Engineer: The target is an AraC effector-binding domain-containing protein, with this sequence: MSPMPAPYDAAEPATSCRITEAPEITTAVVVQHDFPMYDMPALMDGTFSHLAEALAAQGIRPIGPAFSLHHRAPVATADLEVGFPVDAPLTETLELPSDYEVIGSSIPGGRIAWISHIGAYGGLAEKWGAFTEQVGESDEQMTYPFWEFYVTEPHPDMNPATLRTDLFSLLEPRR

The starting minibinder is: MTIKELLEKYADNAAILYYMMIGYVIEIRFLKNRADSPEDEEMIEELKELYEEAKKLVEELEQ

Analyst: Every structure and outcome here is a computed prediction, untested by experiment.

Engineer: What does Y18A/I26Y do to the starting binder?

Analyst: Computed binding goes down. Both positions lie in the binder's second helix, where Y18 rests on target Y121 and G122, and I26 fits among target A73, W128, Y144 and F146. Alanine gives up a ring and tyrosine may crowd that hydrophobic patch, but the variant has no reliable placement, and neither mutation can be singled out.

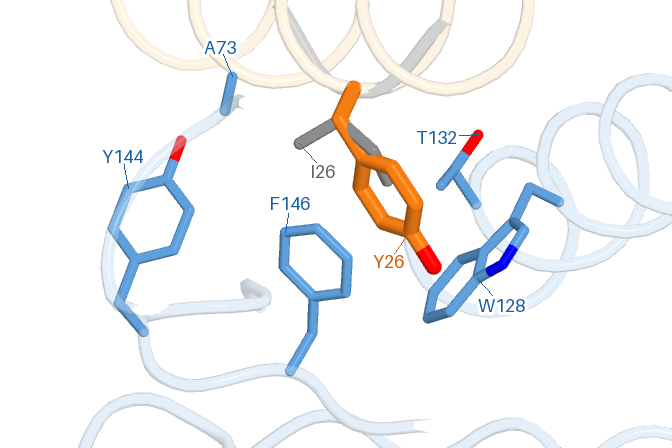
I26Y is overlaid on the earlier pose near target W128, Y144 and F146, with the old side chain gray, the new one orange and target residues blue. These views use one predicted model apiece and draw its polar contacts as dashes; only those that persist from model to model count as bonds in the text.

Engineer: How about I26P/F30L?

Analyst: It lowers computed binding, and where the binder sits becomes uncertain. Proline lacks the backbone NH a helix uses for hydrogen bonding, so it could distort the second helix. Leucine also replaces the ring that lies against target T143 and Y144.

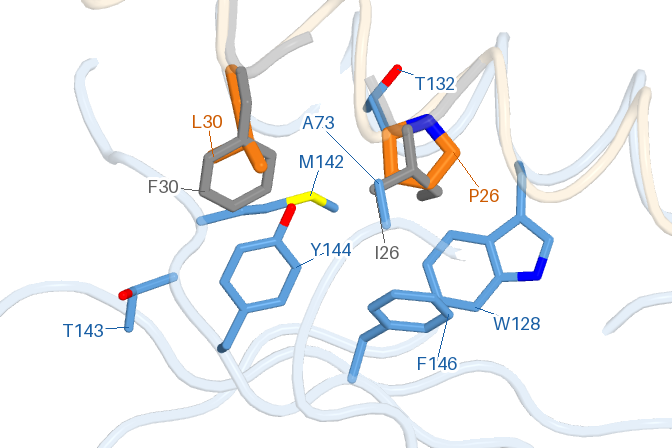
I26P/F30L is overlaid on the earlier pose beside target W128, T143, Y144 and F146.

Engineer: And Y10F, in the first helix?

Analyst: Computed binding falls. Binder Y10 leans on target Y38, and phenylalanine removes only its hydroxyl. That suggests the hydroxyl matters, though without a dependable pose the contacts cannot say why.

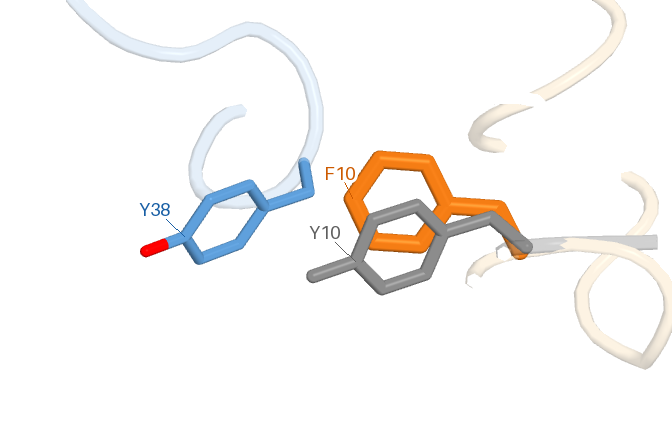
Y10F is shown beside target Y38.

Engineer: What happens with L6I/I26F?

Analyst: Computed binding drops, with no trustworthy bound arrangement. Binder L6 touches target A76, and isoleucine branches closer to the backbone, which helices tend to like less. At 26, a rigid ring may fit poorly among the target's aromatic residues. Either could be responsible.

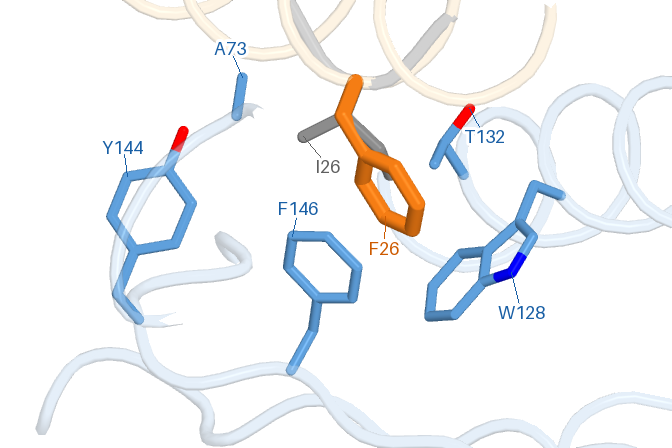
I26F is overlaid on the earlier pose among target A73, W128, Y144 and F146.

Engineer: What about M21Q/I26L?

Analyst: That pair takes computed binding down and leaves the pose unresolved. Glutamine puts a polar amide where binder M21 covers target A125. Leucine keeps the size of I26 but changes its shape, so the cost might come from polarity, fit or both.

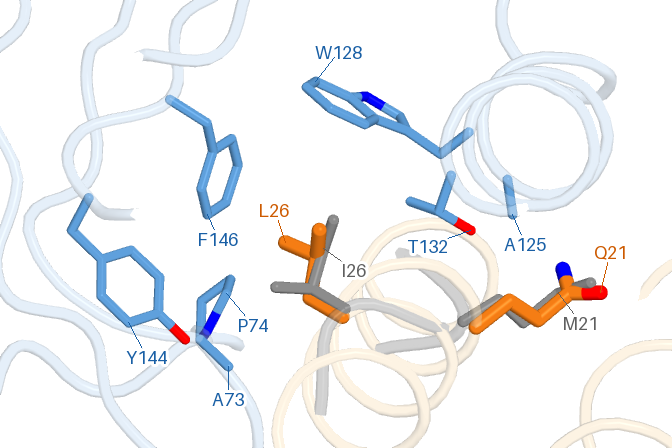
M21Q/I26L is overlaid on the earlier pose near target A125, W128, Y144 and F146.

Engineer: How does Y10W fare?

Analyst: Computed binding goes down. The larger ring may not settle against target Y38 as tyrosine does, though the variant cannot be placed reliably. Taken with Y10F, this suggests that being aromatic is not enough here.

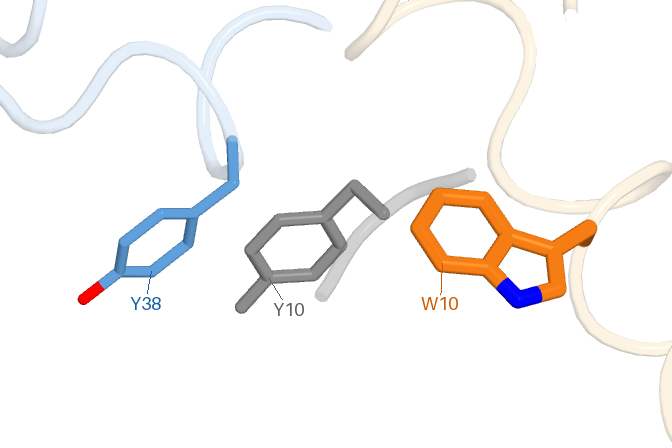
Y10W is overlaid on the earlier pose next to target Y38.

Engineer: What comes of R29E/Y51E?

Analyst: Computed binding stays about level. Binder residue 29 loses its salt bridge to target E133 but still lies against T132. In the third helix, residue 51 gives up a glancing contact with target A125 and E126. Neither lost interaction appears essential, and the start remains the running best.

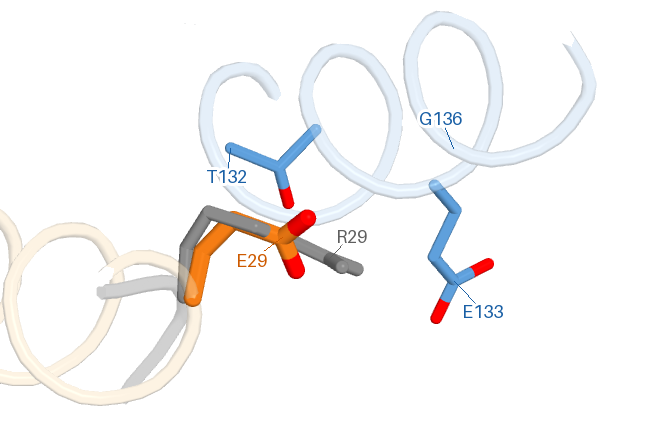
R29E is shown with target T132, E133 and G136.

Engineer: And I3R/M21H?

Analyst: Computed binding declines, and no clear pose emerges. Binder I3 and M21 meet target V75 and A125, respectively. Those small nonpolar partners probably offer little to a charged arginine or a polar histidine, but the two effects cannot be separated.

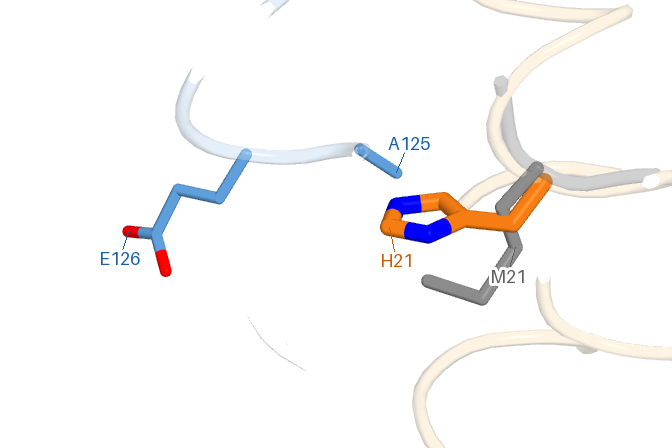
M21H is overlaid on the earlier pose beside target A125 and E126.

Engineer: What does E27M/F30W do?

Analyst: It sends computed binding down. Binder E27 only grazes target A73 and V75, while F30 sits against the target loop at T143 and Y144. Removing the charge or enlarging the ring could disturb that fit, but the new placement is too uncertain to tell.

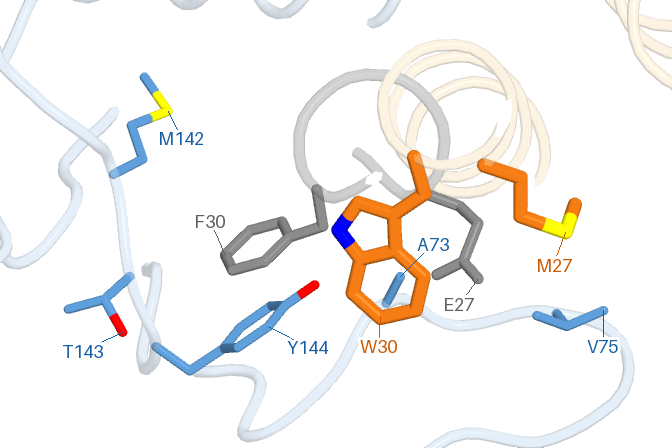
E27M/F30W is shown near target A73, V75, T143 and Y144.

Engineer: How about I3L/Y19W?

Analyst: Computed binding goes up sharply, making this the running best. Binder L3 keeps the contact with target V75. In the second helix, W19 retains tyrosine's partners, target M37 and M40, and also reaches M44 and H70. The larger ring plausibly fills this methionine-rich site better, though leucine may contribute too.

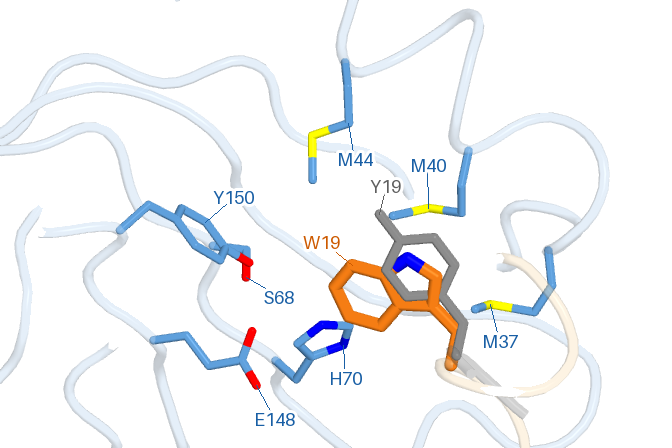
Y19W is shown among target M37, M40, M44 and H70.

Engineer: From there, what about Y18E/W19R?

Analyst: Computed binding rises, and both mutations carry forward. Binder E18 touches target G122, as the tyrosine does. R19 trades tryptophan's contacts for a salt bridge with E148 on a target strand, and binder V25 picks up target G129. Arginine's long, positively charged side chain seems suited to reaching that acid, but the gain belongs to the pair.

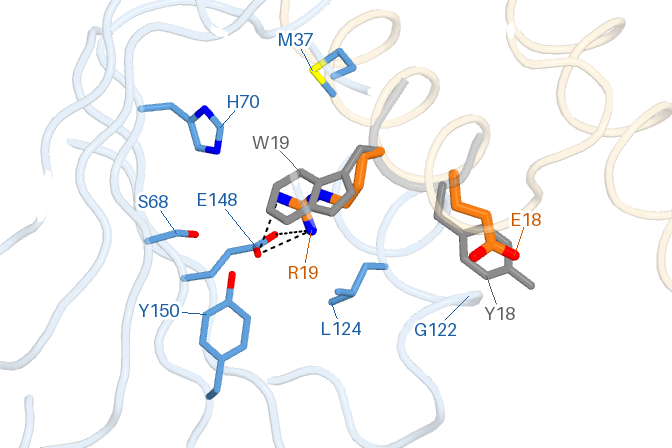
Y18E/W19R is shown with target M37, H70, G122 and E148.

Engineer: What happens with R29K?

Analyst: There is little change in computed binding, so R29 stays. Lysine still lies against target T132 and hydrogen-bonds to its backbone, but binder residues 29 and 32 both lose their salt bridges to target E133. As with R29E/Y51E, pairing with that acid seems to count for little.

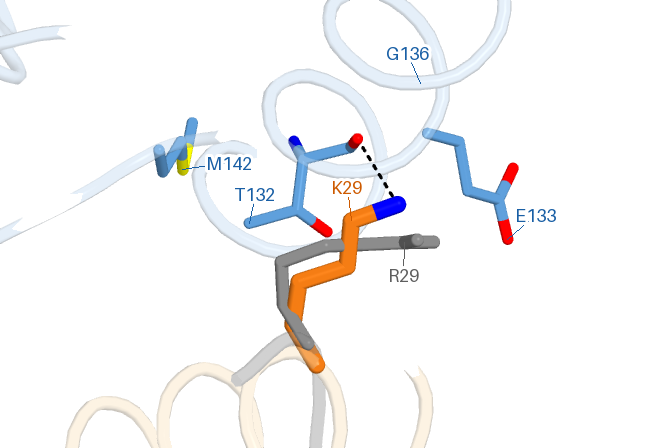
R29K is shown beside target T132 and E133.

Engineer: And Y10D?

Analyst: Computed binding goes down. The short, charged aspartate hardly reaches target Y38, and a new contact between binder I16 and target P41 apparently fails to compensate. Since phenylalanine and tryptophan also fare worse, tyrosine's particular combination of ring and hydroxyl looks preferred.

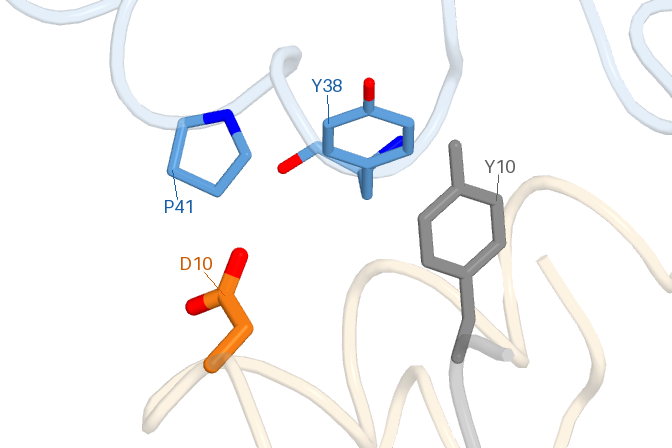
Y10D is shown near target Y38 and P41, with the old binder overlaid on the new pose.

Engineer: How does I22V fare?

Analyst: Computed binding holds about steady. Valine is one carbon smaller yet meets the same target helix residues, L124, A125 and W128. The extra carbon seems dispensable, but the running best keeps I22.

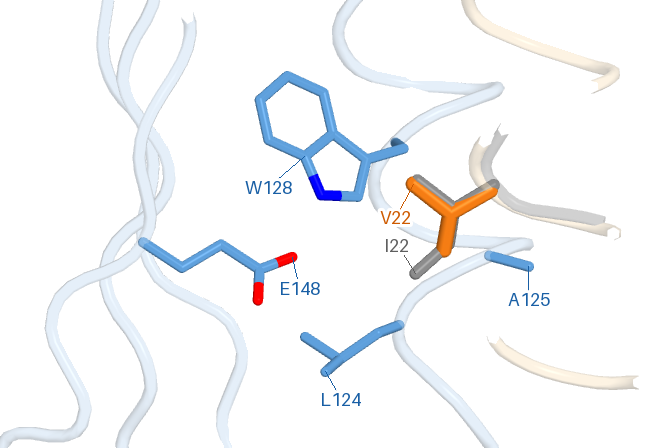
I22V is shown against target L124, A125 and W128.

Engineer: What comes of L3I/R19I?

Analyst: Computed binding falls steeply. Binder residue 3 still touches target V75, but I19 loses the salt bridge to target E148 and meets M37 and P74 instead. Elsewhere, binder Y24 leaves target V75, while binder I22 gains target F146 and binder E27 hydrogen-bonds to target Y144. The missing charge pair is a likely cause, although the mutation at 3 may share the blame.

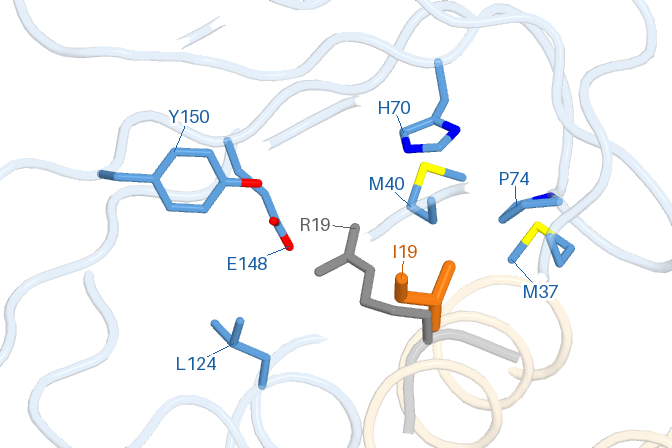
R19I is shown with target M37, P74 and E148.

Engineer: What does L6A do?

Analyst: It leaves computed binding about the same, and L6 is retained. Alanine still reaches target A76, binder M20 gains target V75, and binder E27 hydrogen-bonds to target Y144. Either leucine's bulk matters little or those contacts offset its loss.

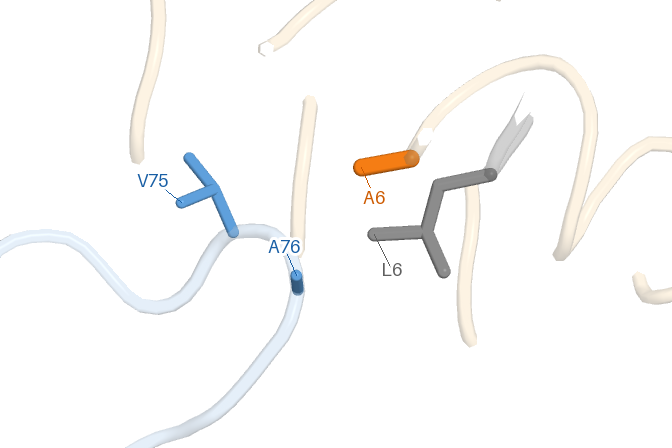
L6A is shown beside target V75 and A76.

Engineer: How about N33D?

Analyst: Computed binding goes up, and this becomes the running best. Toward the end of the second helix, aspartate keeps asparagine's contact with target Q141 and adds a salt bridge to target R174. Binder R34 also gains a salt bridge to target E172 and a hydrogen bond to the backbone of target M142, while binder F30 loses target M142 and T143. Adding charge with almost no change in size appears to anchor this end of the helix.

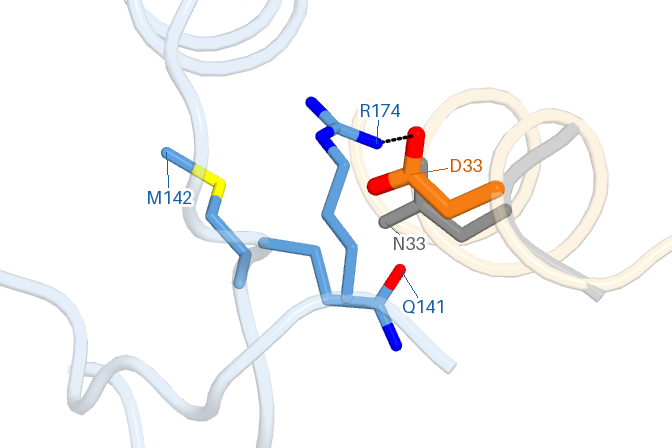
N33D is shown with target Q141, M142 and R174.

Engineer: Which design is best overall?

Analyst: The one carrying I3L/Y18E/Y19R/N33D, with a confidently predicted interface and computed binding far above the start: MTLKELLEKYADNAAILERMMIGYVIEIRFLKDRADSPEDEEMIEELKELYEEAKKLVEELEQ

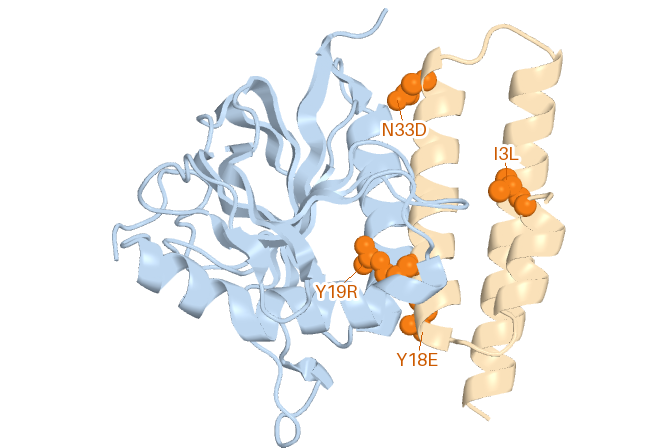
The whole final complex is shown with the target pale blue, the binder pale orange and the side chains that differ from the start as orange spheres.

Engineer: So what does this target want from a binder?

Analyst: The predictions favor a helix with a hydrophobic middle and matched charges on either side. Binder M21, I22, V25 and I26 cover the target surface around A125, W128, Y144 and F146, with binder F30 also on Y144. Flanking them, arginine at 19 pairs with target E148, aspartate at 33 with target R174, and arginine at 34 with target E172. The first helix adds leucine at 3 against target V75 and tyrosine at 10 against target Y38.

Smaller nonpolar residues are tolerated at binder positions 6 and 22, and the charge at 29 seems flexible. The predictions argue against replacing binder Y10 with phenylalanine, tryptophan or aspartate. They also disfavor isoleucine at 19, polar residues at 21 and reshaping 26 or 30, though those cautions rest on paired mutations.